The target was the putative 6-carboxy-5,6,7,8-tetrahydropterin synthase (queD) of Pyrococcus abyssi.

Target, whose residues carry no prefix: MKRVVSIKRRIYWTKEFDSSHFLELEYESKCRRLHGHTYRVEVEIEGEPNEHGMIFDFNHLSELIKTLDHKVIVSEKWVRYEEGYVLIEKNDKLLKLPRSEVVVIDKPNVTAEYIAEWISERILENAGENVREIRVRVWEDPRSYAEITLTLKPQGS

Starting antibody Fv, numbered sequentially along its heavy (H:) and light (L:) chains: VH: QVQLVESGGGVVQPGRSLRLSCTASGFTFSSYRMHWVRQAPAKGLEWVAYISYDGSNKQYADSVKGRFTFSRDNSQDTLYLQLNSLRPEDTAVYYCAKVYYSGEWYFDYWGQGTMVTVSS VL: AIRMTQSPSSFSASTGDRVTITCRASQGISSYVAWYQQKSGKAPKFLIYKASTLQSGVPSRFSGSGSGTDFTLTINSLQSEDFATYYCQQYYSYPLTFGQGTRVEIT

Every structure and every effect on binding you will meet here came from computation, not from an experiment.

## Variant 1

The H:Tyr50Val + L:Tyr92Ala variant looked, in prediction, like a far worse binder than its parent, the starting design. H:Tyr50 had only brushed Tyr81, whereas L:Tyr92 had rested against Glu83 and Gly84, its backbone hydrogen-bonded to Arg99. Losing that light-chain ring may have been the greater cost, but the variant could not be placed reliably on the target.

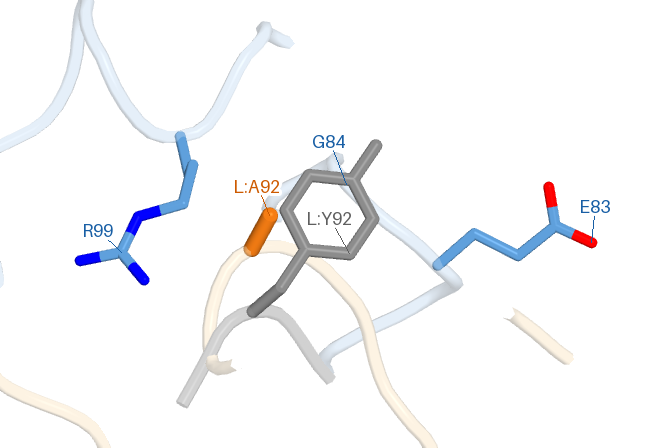
L:Tyr92Ala, with the old side chain gray, the new one orange, and target residues Glu83, Gly84 and Arg99 blue. Each close-up shows one of several predicted models, with close polar atoms joined by dashes; the text counts only contacts that most of the models share.

## Variant 2

With H:Thr28Ser + H:Tyr50Thr, predicted target engagement improved, and this became the parent. In CDR-H1, H:Ser28 turned a glancing contact with Glu121 into packing and a hydrogen bond, while H:Thr50 made no lasting contact. Elsewhere, H:Asp54 gained a salt bridge to Lys77, although contacts with Glu76, Val104 and Arg122 were lost. Perhaps the smaller residue at H:50 let CDR-H2 resettle, but neither mutation was tested alone.

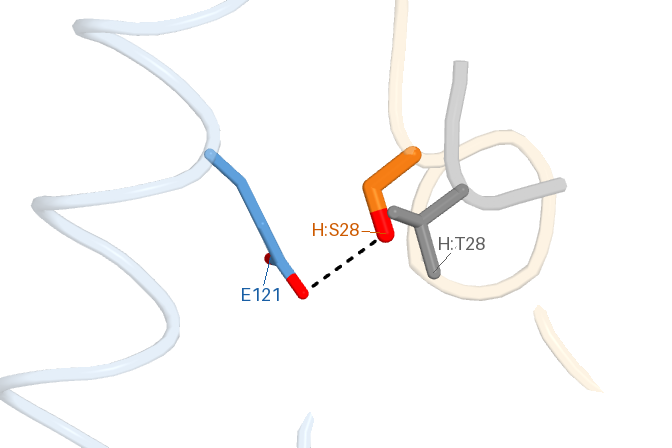
H:Thr28Ser beside the target's Glu121.

## Variant 3

When H:Ser28Thr + H:Tyr53Ser was assessed, the modelled binder probably underperformed the parent. The H:Tyr53 ring had spanned Glu76, Lys77, Asp106 and Lys107; serine offered only hydrogen bonds to Glu76. Hydrogen bonds from H:28 to Glu121 and from H:Tyr32 to Glu125 also disappeared. Local polar contacts may have been a poor exchange for broad aromatic packing.

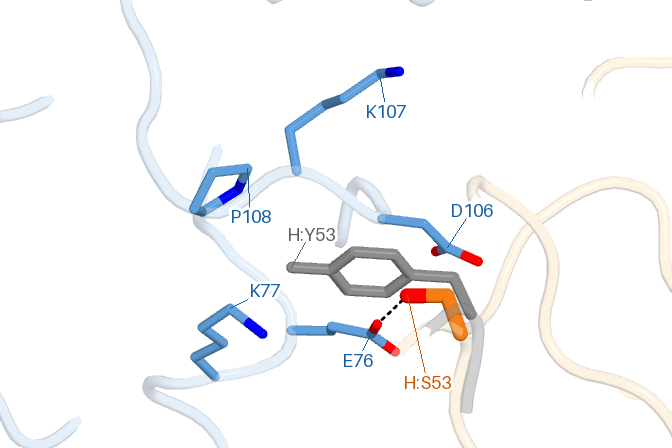
H:Tyr53Ser among the target's Glu76, Lys77, Asp106 and Lys107.

## Variant 4

H:Ser28Thr + H:Ser52Asn brought essentially no change in predicted binding, so the parent stayed. H:Asn52 hydrogen-bonded to Glu76, which serine had scarcely reached, while H:Thr28 kept the packing against Glu121 without the hydrogen bond. Gain and loss may have cancelled, or both may have mattered little.

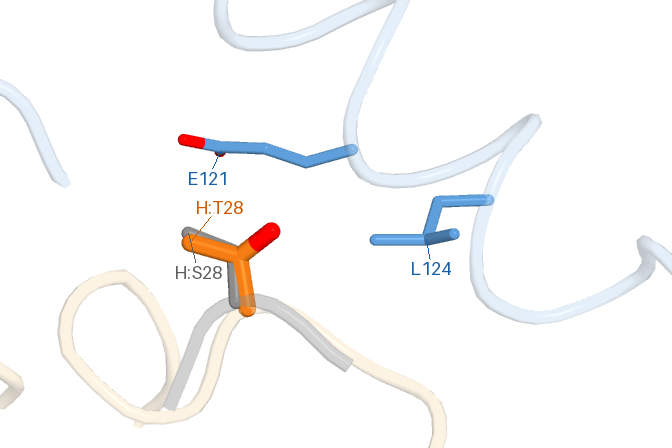
H:Ser28Thr near the target's Glu121 and Leu124.

## Variant 5

For H:Ser28Thr + H:Tyr32Phe, computed affinity held at about the parent's level, and neither mutation was kept. H:28 again lost its hydrogen bond. Lacking the hydroxyl, H:Phe32 gave up bonds to Glu125 and the Glu121 backbone but lay against Glu121 and Arg122. New contacts elsewhere, including H:Tyr109 against Glu125, may have compensated.

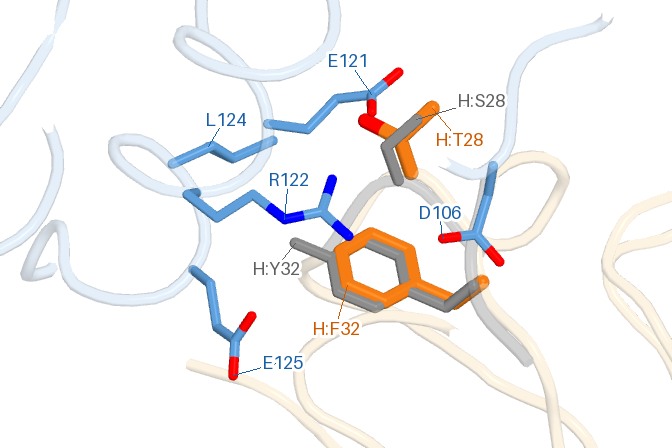
H:Tyr32Phe + H:Ser28Thr with the target's Glu121, Arg122 and Glu125.

## Variant 6

The H:Ser28Thr + H:Ser102Gly variant looked like a slightly better binder in the model and became the parent. In CDR-H3, glycine kept the backbone hydrogen bond to Asp106 but lost the side-chain one, and H:28 lost its bond to Glu121. The contacts did not explain this small gain.

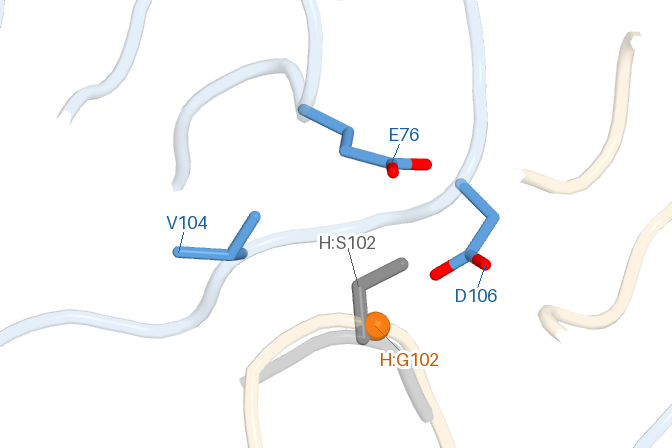
H:Ser102Gly beside the target's Glu76, Val104 and Asp106.

## Variant 7

The effect of H:Ser30Thr + H:Gly102Ser was slightly reduced predicted engagement. Neither residue at H:30 held a steady contact, while the restored H:Ser102 added hydrogen bonds to Glu76 and Asp106. Polar groups must shed water before they pair, which may be why extra bonds brought no benefit.

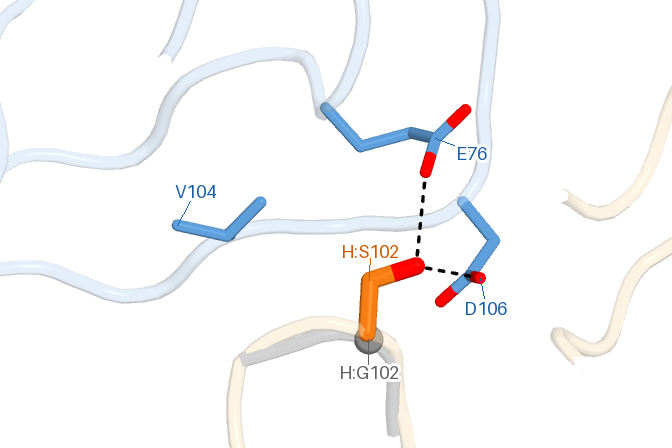
H:Gly102Ser with the target's Glu76, Val104 and Asp106.

## Variant 8

Carrying H:Gly102Ser + L:Gln27Arg, the binder was predicted to perform like the parent, which remained in place. In CDR-L1, arginine formed a salt bridge with Glu83, previously only grazed. H:Ser102 again bonded to Glu76 and Asp106, but H:Arg33 lost its backbone bond to Asp106, possibly offsetting the new charge pair.

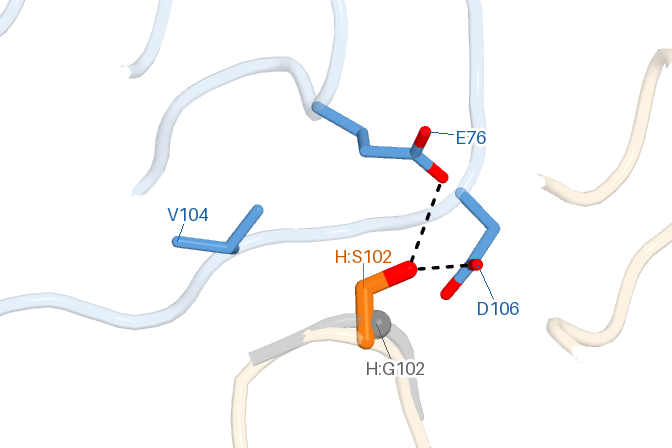
H:Gly102Ser and the target residues Glu76, Val104 and Asp106.

## Variant 9

H:Thr50Val + H:Gly102Ser was a slight regression from the parent in computed binding. Neither residue at H:50 engaged the target steadily. H:Ser102 added contacts with Glu76, Tyr81 and Val104, while L:Tyr92 lost a hydrogen bond to the Gly84 backbone. Valine was largely tolerated here, suggesting that L:Tyr92Ala had caused most of the trouble in variant 1, although the backgrounds differed.

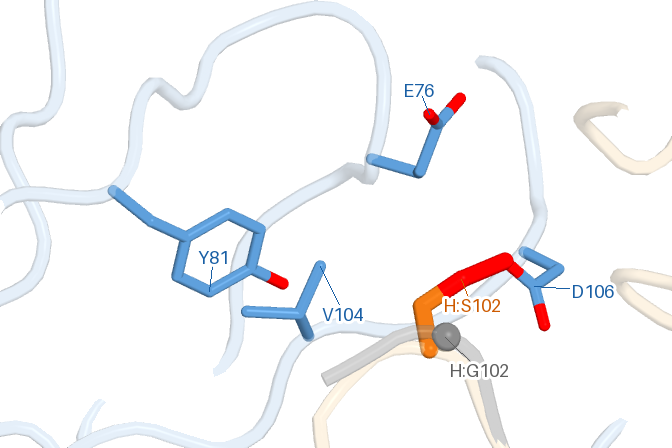
H:Gly102Ser among the target's Glu76, Tyr81, Val104 and Asp106.

## Variant 10

With H:Gly102Ser + H:Tyr106Ala, expected affinity was about retained, and the parent stood. H:Ser102 bonded to Tyr81 through its backbone and to Asp106 through its hydroxyl. H:106 had no stable target contact before or after, which plausibly made its ring dispensable.

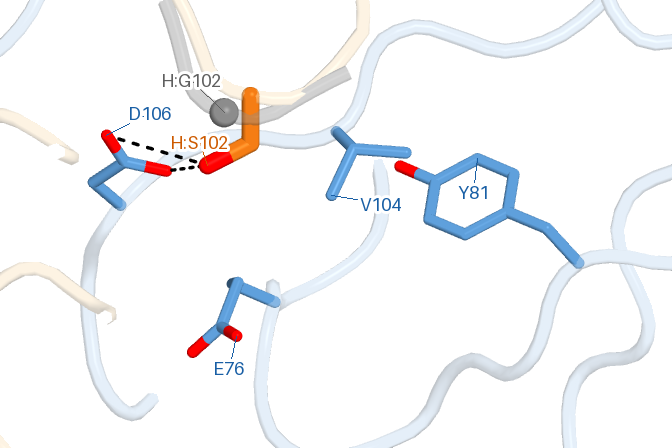
H:Gly102Ser near the target's Glu76, Tyr81, Val104 and Asp106.

## Variant 11

The H:Ser31Asn + H:Gly102Ser variant looked like a worse binder than the parent when modelled. Yet H:Asn31 preserved the hydrogen bonds to Lys107 and Glu121 and added packing against Glu121, and H:Ser102 bonded to Glu76 and Asp106. The larger amide may have fitted less comfortably, but the contacts showed no clear cause.

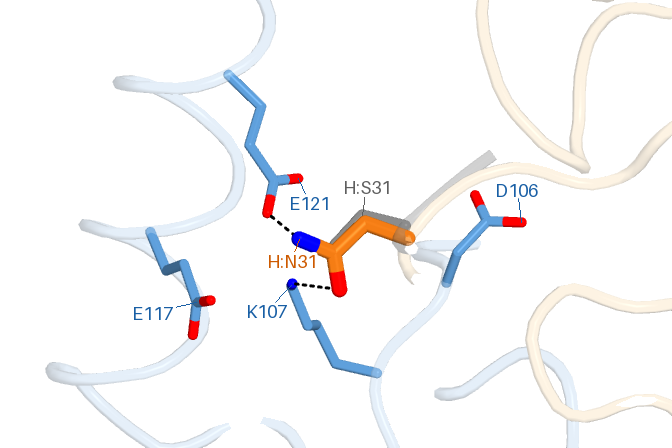
H:Ser31Asn with the target's Asp106, Lys107, Glu117 and Glu121.

## Variant 12

H:Asn57Lys + H:Gly102Ser + H:Gly103Asn + L:Gln27Lys slightly improved predicted engagement, and all four were carried forward. Where asparagine had made no steady contact, H:Lys57 formed a salt bridge with Glu76 and bonded to the backbones of Glu76 and Val79. L:Lys27 paired with Glu83.

H:Asn103 kept the backbone bond to Arg99, settled against Tyr81 and Val104, and bonded to the Val102 backbone. H:Ser102 held Asp106 by its side chain instead of its backbone, and L:Tyr92 lost its bond to Gly84. Complementary charges and fuller packing may both have helped, but no mutation could be credited alone.

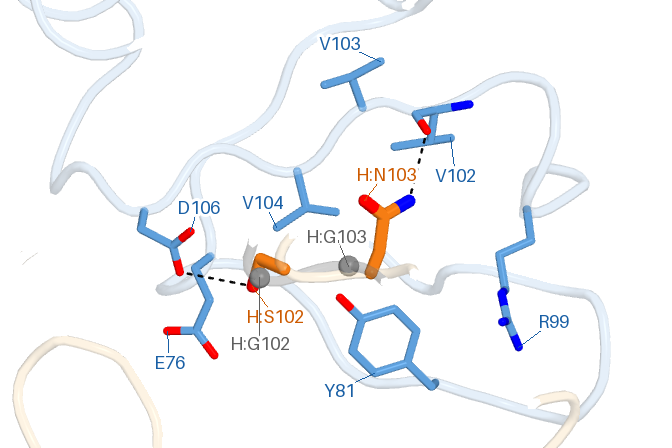
H:Gly103Asn + H:Gly102Ser with the target's Tyr81, Arg99, Val102, Val104 and Asp106.

## Variant 13

With H:Lys57Asn + H:Asn103Asp + L:Lys27Gln, the modelled binder underperformed its new parent. Both lysine salt bridges vanished, although L:Gln27 still hydrogen-bonded to Glu83. H:Asp103 packed much as asparagine had, but bonded to the backbone of Val104 instead of Val102. Each mutation made the binder more negative, which likely suited this carboxylate-rich surface poorly, despite new hydrogen bonds from H:Tyr100.

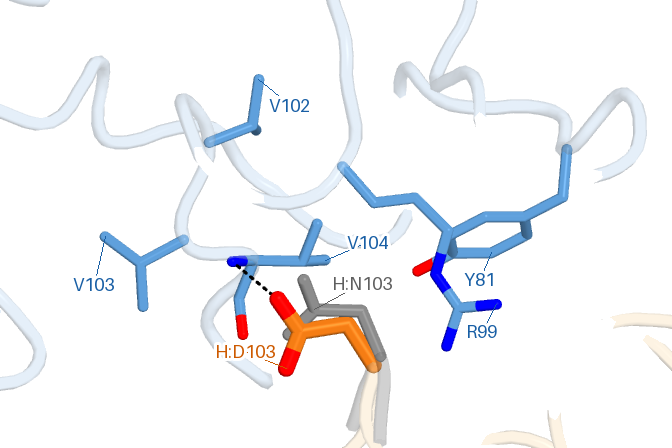
H:Asn103Asp beside the target's Tyr81, Arg99, Val102 and Val104.

## Variant 14

H:Tyr100Trp + L:Lys27Gln + L:Ser31Asp amounted to no real change in predicted binding and was not adopted. Tyrosine had leaned on Arg122 and Glu125; the larger tryptophan kept Arg122 and reached Leu64, Thr67 and Trp118. Meanwhile, the Glu83 salt bridge was lost, and L:31 still made no steady contact. Broader packing may have balanced the missing charge pair.

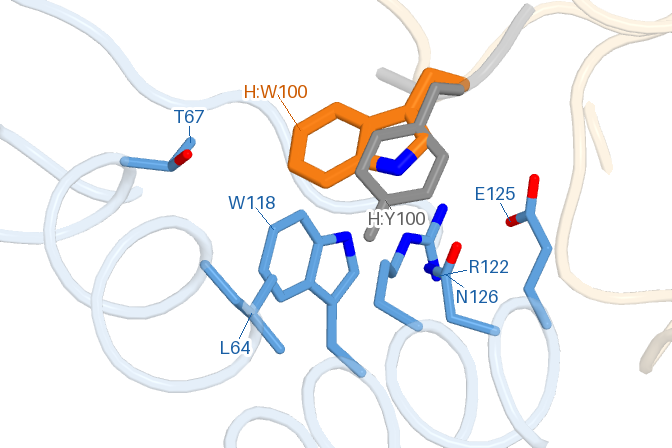
H:Tyr100Trp among the target's Leu64, Thr67, Trp118, Arg122 and Glu125.

## What the predictions favored

The best design was variant 12, predicted to bind far better than the start. It differed from the start by H:Tyr50Thr + H:Asn57Lys + H:Gly103Asn + L:Gln27Lys.

Its sequence: VH: QVQLVESGGGVVQPGRSLRLSCTASGFTFSSYRMHWVRQAPAKGLEWVATISYDGSKKQYADSVKGRFTFSRDNSQDTLYLQLNSLRPEDTAVYYCAKVYYSNEWYFDYWGQGTMVTVSS VL: AIRMTQSPSSFSASTGDRVTITCRASKGISSYVAWYQQKSGKAPKFLIYKASTLQSGVPSRFSGSGSGTDFTLTINSLQSEDFATYYCQQYYSYPLTFGQGTRVEIT

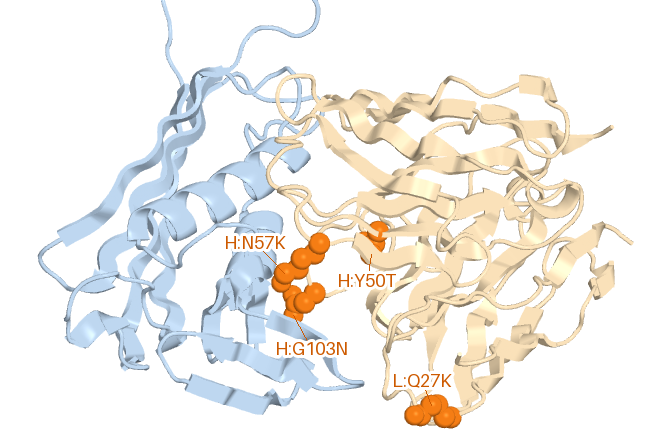
The final complex, with the target pale blue, the binder pale orange, and side chains that differ from the start as orange spheres.

So what did this target want? The predictions favored a broad aromatic footing: H:Tyr53 across Glu76, Asp106 and Lys107, rings at H:32 and H:100 against Arg122, and L:Tyr92 against Glu83 and Gly84. H:Tyr101 on Trp118 and H:Trp105 on Tyr81 and Arg99 belonged to that footing too, though neither was varied.

Around it, they favored positive side chains facing the target's acids. Lysines at H:57 and L:27 met Glu76 and Glu83, joining the unchanged bridges from H:Arg33 to Glu76 and H:Lys98 to Glu125, although the charge at L:27 never showed a benefit of its own. The best design also had small polar residues at H:31 and H:50 and a neutral amide at H:103, while tolerance extended to serine or threonine at H:28 and glycine or serine at H:102.

The changes to avoid, each judged only in combination, were stripping the ring from L:92 or probably H:53, enlarging H:Ser31 to asparagine, and giving up the new lysines while placing an acid at H:103.